Nanobody mutants against a Sphingobacteriaceae antibiotic biosynthesis monooxygenase

Target, antibiotic biosynthesis monooxygenase: MMIRLVKMEFEEDKVALFSSIFEKVKPMILKMDGCVDVNLHQDIKNSNIFFTISHWENEAALNVYRDSELFIKTWKKVKPLFKNKAEAWSLSS

Starting nanobody (numbered sequentially, not by an antibody scheme): QVQLQESGGGLVQSGGSLRLSCAASRNISRLARSGWYRQAPGNQRELVASINKTGIESYVDSVKGRFTISRDIAENTVYLQMNSLNPEDTAVYYCKGVELVNGIISLYWGKGTQVTVSS

Structure prediction before any mutation:
């Protein structure tokens, strides 16, 4: 089992746009083979900071997603909204 | 912890239909995902269809519009309705269950059921 944690910090005026994008994309991510769940969390003090927390059956499943057209297309939309470079961790559970 | 048993396979003519059943030993509403995979001789096992806890369905392109995954919570059973079958659907079909409890994923597989589609 694998946990994927992604920290993203957005320009303040882009927070609502990112939230809208994620809501539309979440069902599509959940269709990926080996995706168990994916959830968005917002920092309670710094509302421009978000984390996605997702569970994957294995690293191979995560890598298929990250190489997919879904991920590439989504990231092209989301990356310009960042205030700072995103950070990611792949964790064992 | 979860036992899965497939049934409903067999021989069918091209254009025909079959319904596969996967009976679970525990409440299937707790599974984060349930699905059907298939393996033809000489090939790797591939995803056919899956359904998650909230009802989101996924299908491989080759079966879209022909196959439907569903669940009956009361009967602890996952179904695969297969319509418009063709010989390339011939394979052993496996039921898979995925459970997420306290951050731990458990995977469960059935023993498989043969589906053979004659031309």
């Amino acid at each position: 089992m694998m946990i994927r944690l992604v920290k993203m910090e957005f320009e303040e005026d882009k927070v609502a746009l990112f939230s809208s994008i994620f809501e539309k994309v979440k069902p599509m991510i959940l269709k990926m083979d080996g995706c168990v769940d994916v959830n968005l969390h917002q920092d309670i003090k710094n509302s421009n900071i978000f984390f996605t927390i997702s569970h994957w059956e294995n690293e191979a499943a995560l890598n298929v997603y990250r190489d997919s057209e879904l991920f590439i297309k989504t990231w092209k939309k989301v990356k310009p909204l960042f205030k700072n470079k995103a950070e990611a961790w792949s964790l064992s559970s | 912890q979860v036992q899965l048993q497939e049934s409903g396979g067999g021989l069918v003519q091209s254009g025909g239909s079959l319904r596969l059943s996967c009976a679970a030993s525990r409440n299937i509403s707790r599974l984060a995902r349930s699905g059907w995979y298939r393996q033809a001789p000489g090939n790797q096992r591939e995803l056919v269809a899956s359904i998650n806890k909230t009802g989101i369905e996924s299908y491989v392109d080759s079966v879209k519009g022909r196959f439907t995954i569903s669940r009956d919570i009361a009967e602890n059973t996952v179904y695969l309705q297969m319509n418009s079958l063709n010989p390339e659907d011939t394979a052993v079909y496996y039921c898979k269950g995925v459970e997420l409890v306290n951050g731990i994923i458990s995977l469960y597989w059935g023993k498989g059921t043969q589906v053979t589609v004659s031309s």

All structures and binding outcomes here are computed predictions, with no measurements behind them.

1. Once I56V is made, the predicted interaction with the target is undermined. In the reference (the best design so far, here the starting nanobody), I56 of CDR2 rests against P27, L30 and K31 on a target helix. Valine keeps the branched, nonpolar character but is a methyl group shorter, and the mutant cannot be placed on the target with confidence. Isoleucine's extra reach probably helps fill the space against the helix.

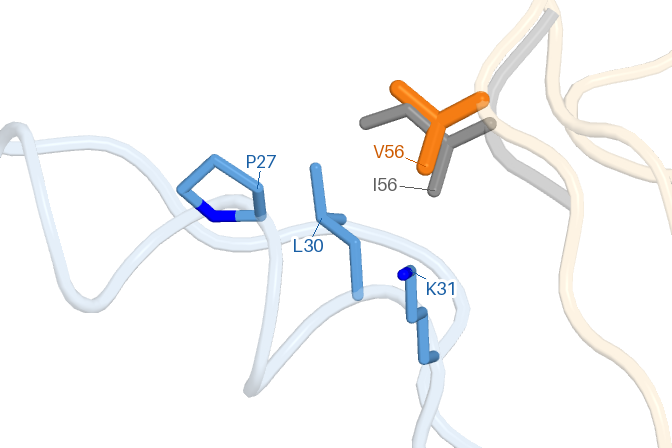
Close-up of I56V by target P27, L30 and K31, with the old side chain gray, the new one orange and target residues blue. These views use one predicted model apiece and draw its polar contacts as dashes; the discussion ignores those that don't recur across predictions.

2. The I104M and I105E double mutant should bind the target far less avidly than the reference. In CDR3, I104 only grazes target M1, whereas I105 lies against target M1, V36, H55 and W56. No reliable binding mode emerges for the mutant. Putting a carboxylate on that largely nonpolar patch is the likelier cause, although the two mutations are not tested separately.

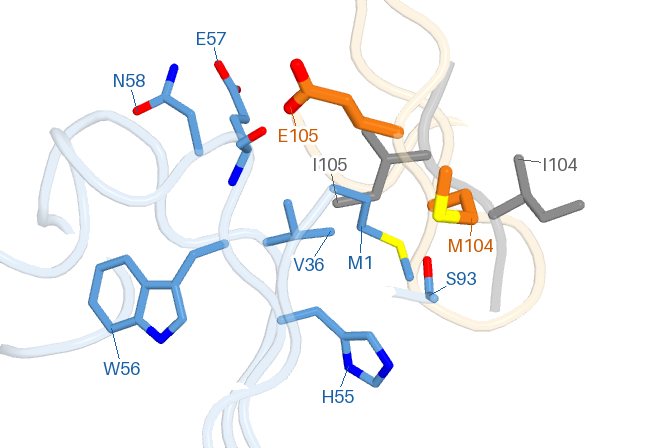
I105E and I104M laid onto the reference pose, near target M1, V36, H55 and W56.

3. If E57I and V98L are made, the binder is predicted to bind the target much worse. The binder's E57, in CDR2, just brushes target K31, and V98 in CDR3 sits against target V36. The mutant's placement is uncertain. Leucine may crowd a spot that suits valine, or removing an acid near K31 may cost some attraction; the pair does not show which.

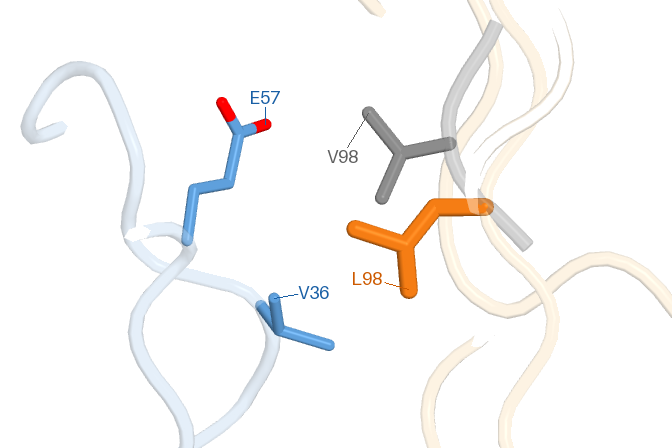
V98L with target V36 and E57.

4. When K96N and L107H are applied, predicted contact with the target weakens sharply. Both CDR3 positions meet target E57 in the reference, K96 through a salt bridge and L107 by lying against it. Asparagine is shorter than lysine and uncharged, so it cannot supply that bridge, while histidine puts a polar ring in place of leucine. The mutant has no dependable pose. Losing the charge pair is a plausible cause, but L107H may contribute.

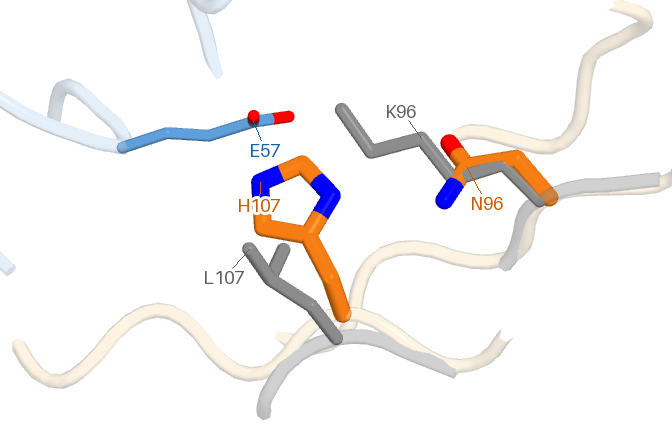
L107H and K96N laid onto the reference pose, beside target E57.

5. Once L107T is made, the predicted interaction is preserved at about the level of the reference. The smaller, more polar threonine only skims target E57, where leucine lay against it. That contact therefore seems to be worth little, which points toward K96N in mutant 4, though histidine could have problems that threonine does not. With no gain, L107 stays.

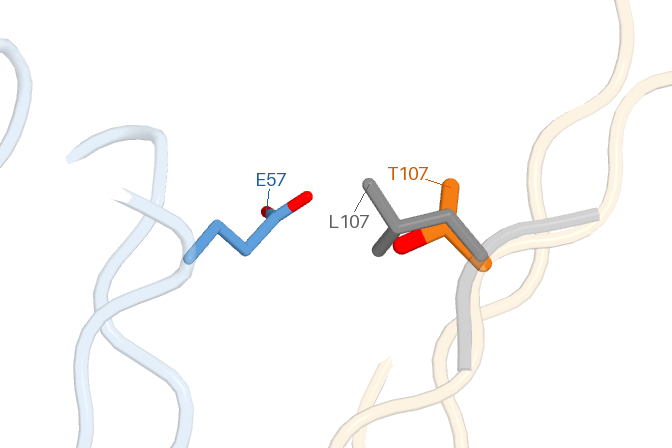
L107T beside target E57.

6. The R33I mutant should bind the target far less avidly than the reference. R33, in CDR1, hydrogen bonds to the backbone of target L30 and C35, where a helix gives way to a loop. Isoleucine is shorter and has no side-chain donor for backbone carbonyls, and no convincing complex is found. These bonds appear to anchor the nanobody.

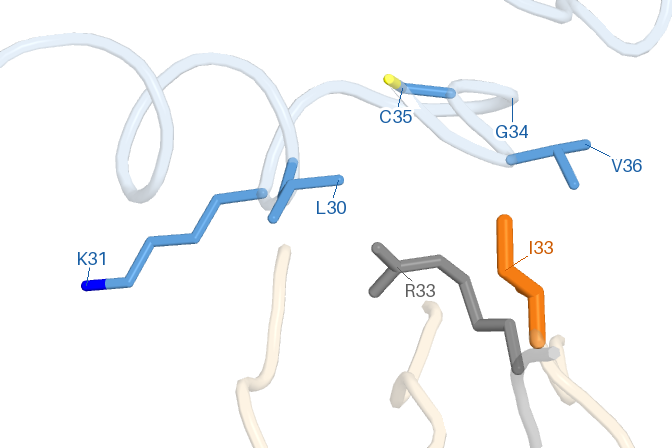
R33I with target L30, K31, G34, C35 and V36.

7. If R33L is made, the binder is expected to bind the target much worse. Leucine also gives up arginine's bonds to the target's L30 and C35 backbone, and the pose is again unreliable. Unlike isoleucine, it does not branch next to the main chain, so the shared loss more likely reflects missing charge, reach and hydrogen bonding than one awkward shape.

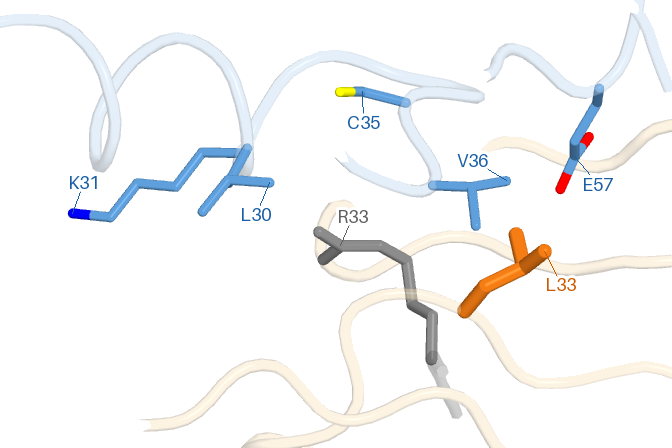
R33L with target L30, K31, C35 and V36.

8. When V98S is applied, contact with the target should weaken. Binder V98 makes a nonpolar contact with V36 on a target strand. Serine is smaller and brings a hydroxyl that would prefer water or a polar partner, and the model no longer settles on a trustworthy pose. Alongside mutant 3, this suggests a snug site for valine, though only the serine change is tested alone.

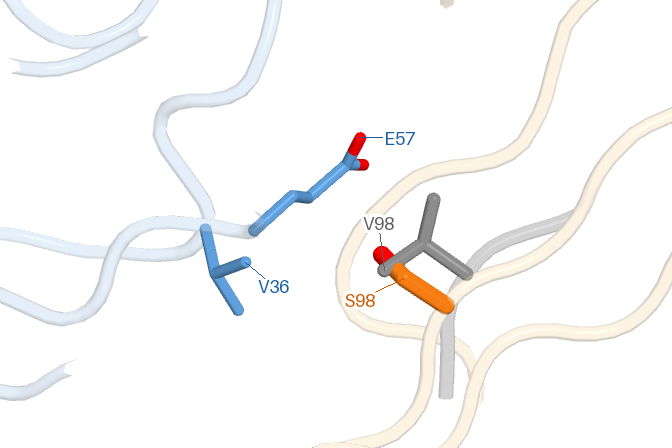
V98S with target V36 and E57.

9. Once R33K is made, the predicted interaction with the target is greatly strengthened. Lysine keeps the hydrogen bonds to the backbone of target L30 and C35 and adds one to the backbone of M32. Its compact ammonium group probably fits among these carbonyls better than arginine's broad, flat guanidinium. With mutants 6 and 7, this suggests that the site needs a long, positively charged donor and is particular about its shape. The R33K mutant becomes the reference.

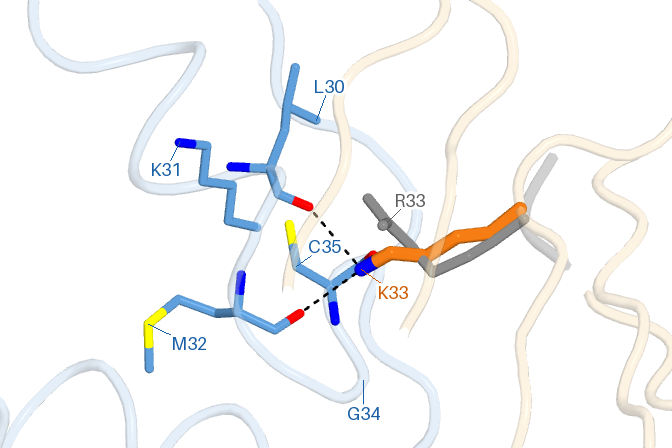
R33K with target L30, K31, M32, G34 and C35.

10. The S58D and K96Y double mutant should bind the target far less avidly than the reference. S58 in CDR2 touches target K31 and hydrogen bonds to its backbone, while K96 forms the salt bridge to target E57. The mutant cannot be positioned reliably. Aspartate might seem suited to a neighboring lysine, but it would be repelled by a backbone carbonyl, and tyrosine removes the salt bridge. Either could be responsible, although replacing K96 is the feature shared with mutant 4.

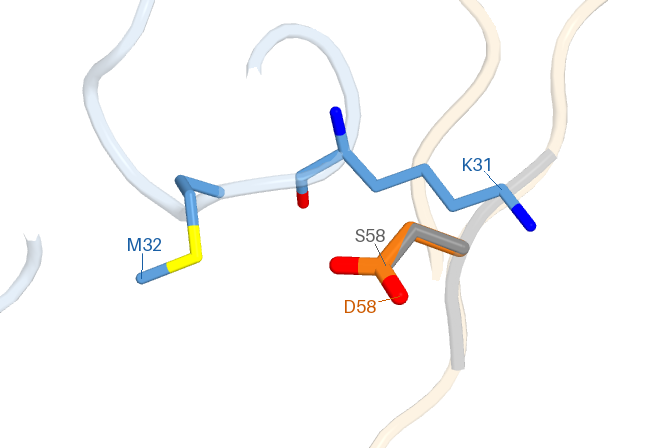
S58D laid onto the reference pose, near target K31 and M32.

11. If L100P is made, the binder is predicted to bind the target much worse. L100 in CDR3 covers the target's strand residues V36, D37 and H55. Proline has less reach, lacks a backbone NH and restricts the shape of the loop. The mutant yields no credible pose, which could reflect lost nonpolar contact, a distorted CDR3 or both.

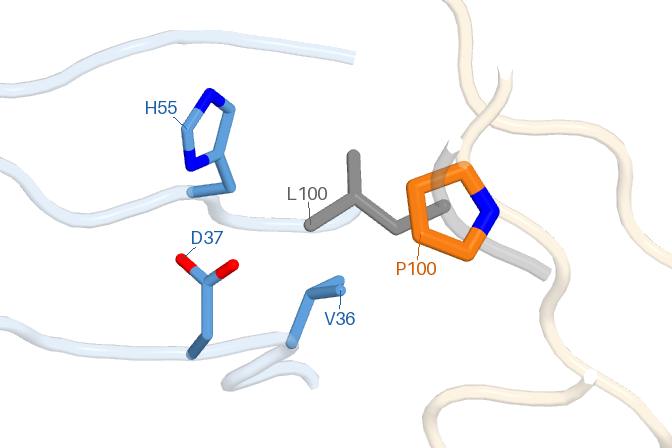
L100P with target V36, D37 and H55.

12. When A32G is applied, predicted contact with the target weakens considerably. A32 in CDR1 makes only glancing contact with target V36, and glycine makes no consistent contact at all. So small a change in contacts does not explain the size of the loss. One possibility is that glycine loosens the backbone right beside binder K33.

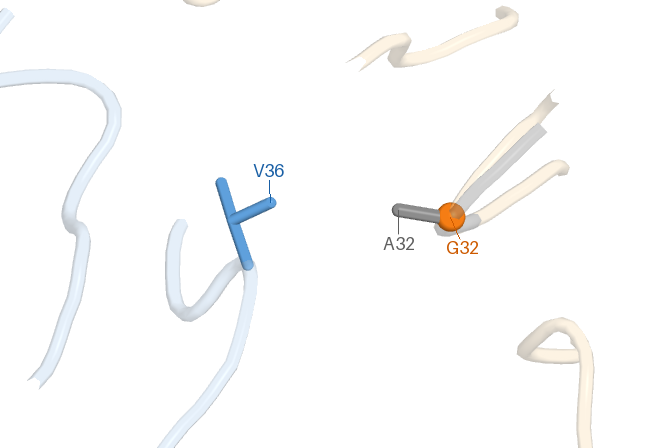
A32G beside target V36.

13. Once S58A is made, the predicted interaction with the target is strengthened. Alanine still lies against target K31 but no longer hydrogen bonds to its backbone. The serine bond may not have repaid the cost of taking a hydroxyl out of water, whereas a methyl group suits the hydrocarbon part of the lysine. A preference for a small nonpolar residue would also fit the S58D result in mutant 10. S58A joins R33K in the reference.

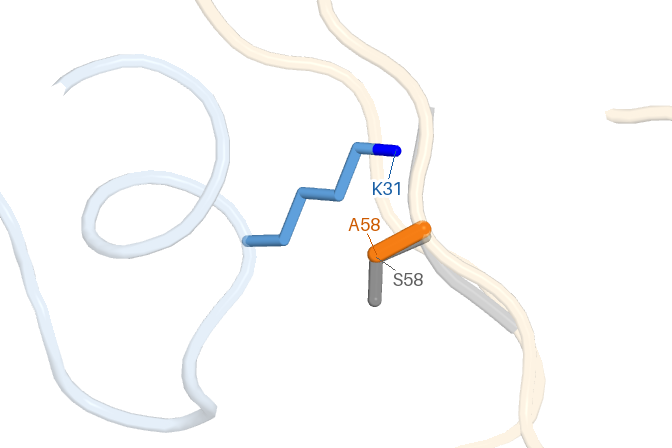
S58A beside target K31.

14. The N52H and G103N double mutant should bind the target more avidly than the reference. In CDR2, N52 hardly reaches target L30, whereas histidine lies against it and hydrogen bonds to the backbone of target V36. In CDR3, G103 only brushes target H55 and S93, whereas asparagine contacts target I3 and hydrogen bonds to H55. Each mutation turns a marginal position into one with both surface contact and a polar partner, so the gain cannot be assigned to either alone. Both are carried into the reference.

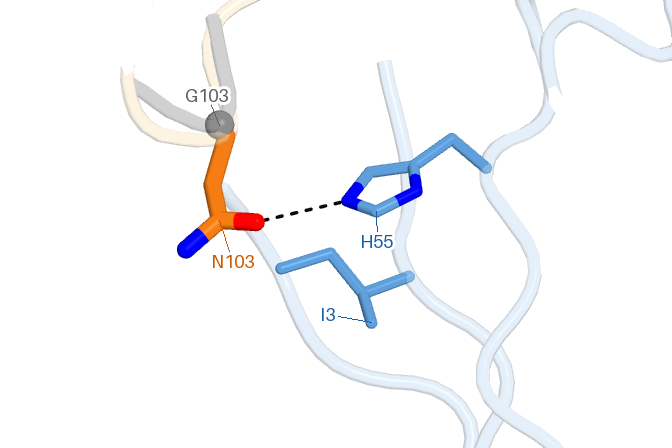
G103N with target I3 and H55.

15. If N103H is made, the binder is expected to bind the target about equally well. Histidine keeps asparagine's contact with target I3 and its hydrogen bond to target H55, and also rests against H55. The added contact brings no clear benefit, suggesting that either polar side chain does the job here. The reference keeps N103.

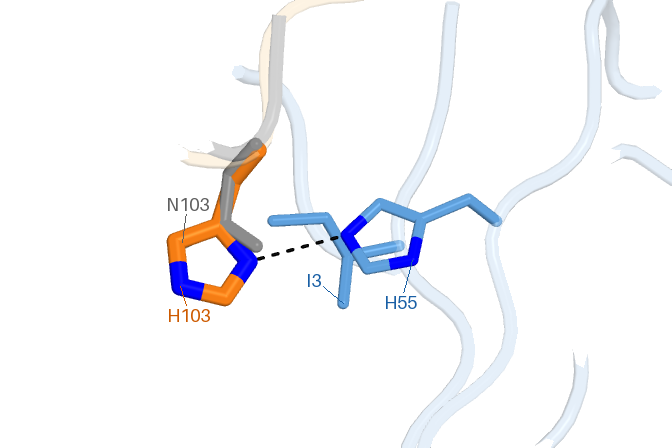
N103H with target I3 and H55.

16. When I105V is applied, predicted binding should persist roughly unchanged. Valine still sits against target M1 and V36 but no longer reaches H55 and W56. The M1 and V36 side of the patch thus seems the more important one, and staying nonpolar may matter more than size, consistent with mutant 2. The same shortening was costly at binder position 56, so its effect depends on the site. I105 is retained.

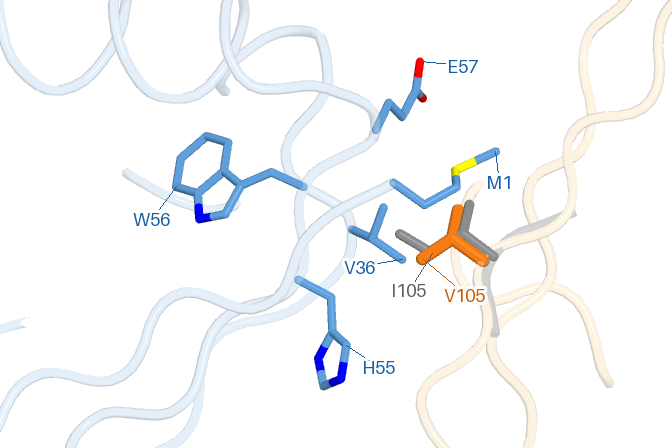
I105V with target M1, V36, H55 and W56.

17. Once L100H and L107F are made, the predicted interaction with the target is severely undermined. H100 keeps leucine's contacts with target V36 and H55 and gains a hydrogen bond to target D37. F107 stays against target E57 but loses the contact with target M1 that L107 makes in this reference. Elsewhere in CDR3, N103 loses both its contact with target I3 and its bond to H55, and I105 also parts from H55. One or both rings probably shift the loop, at a cost that the new hydrogen bond does not cover. Neither mutation is kept.

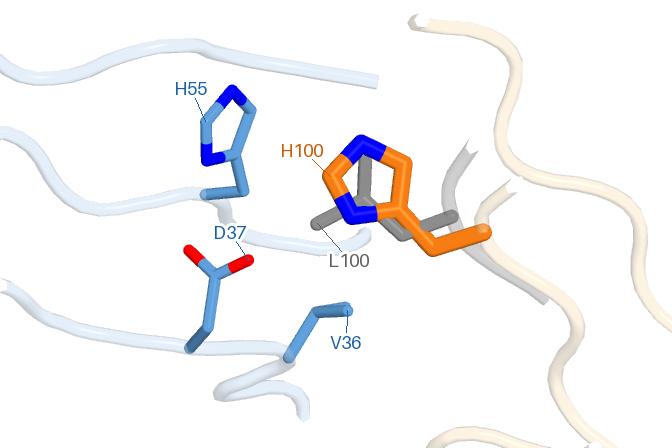
L100H with target V36, D37 and H55.

The best design overall is mutant 14, which carries R33K, N52H, S58A and G103N. It is predicted to bind far better than the starting nanobody, and its interface is modelled with confidence.

Final sequence: QVQLQESGGGLVQSGGSLRLSCAASRNISRLAKSGWYRQAPGNQRELVASIHKTGIEAYVDSVKGRFTISRDIAENTVYLQMNSLNPEDTAVYYCKGVELVNNIISLYWGKGTQVTVSS

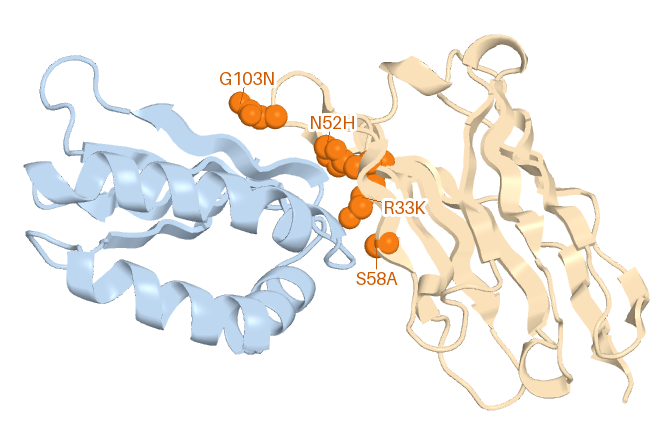
The final complex, with the target pale blue, the binder pale orange and side chains that differ from the start as orange spheres.

Against this target, the predictions favor a lysine at binder position 33, donating hydrogen bonds to the backbone of target L30, M32 and C35. Arginine serves less well, and aliphatic residues are very poor. On the neighboring target helix, they favor isoleucine at binder position 56 against P27 and K31, and alanine at 58 against K31. Framework residues Y37 and L47 both meet target D33, with Y37 hydrogen bonding to it, but neither is varied.

In CDR3, the predictions favor aliphatic side chains around target V36: valine at 98, leucine at 100, and isoleucine or valine at 105. Binder K96 is best kept for its salt bridge to target E57, although it is only ever replaced alongside another mutation. Position 107 tolerates leucine or threonine. Polar residues that both fill space and hydrogen bond are favored as a pair: histidine at 52 for target L30 and the V36 backbone, and asparagine or histidine at 103 for target I3 and H55.

The binder changes to avoid are glycine at 32, aliphatic residues at 33, valine at 56, serine at 98 and proline at 100. Acids at 58 or 105, leucine at 98, histidine at 100 and rings at 107 are also suspect, on the weaker evidence of double mutants. An extra hydrogen bond does not by itself predict tighter binding here, and appears to help only when the surrounding contacts stay in place.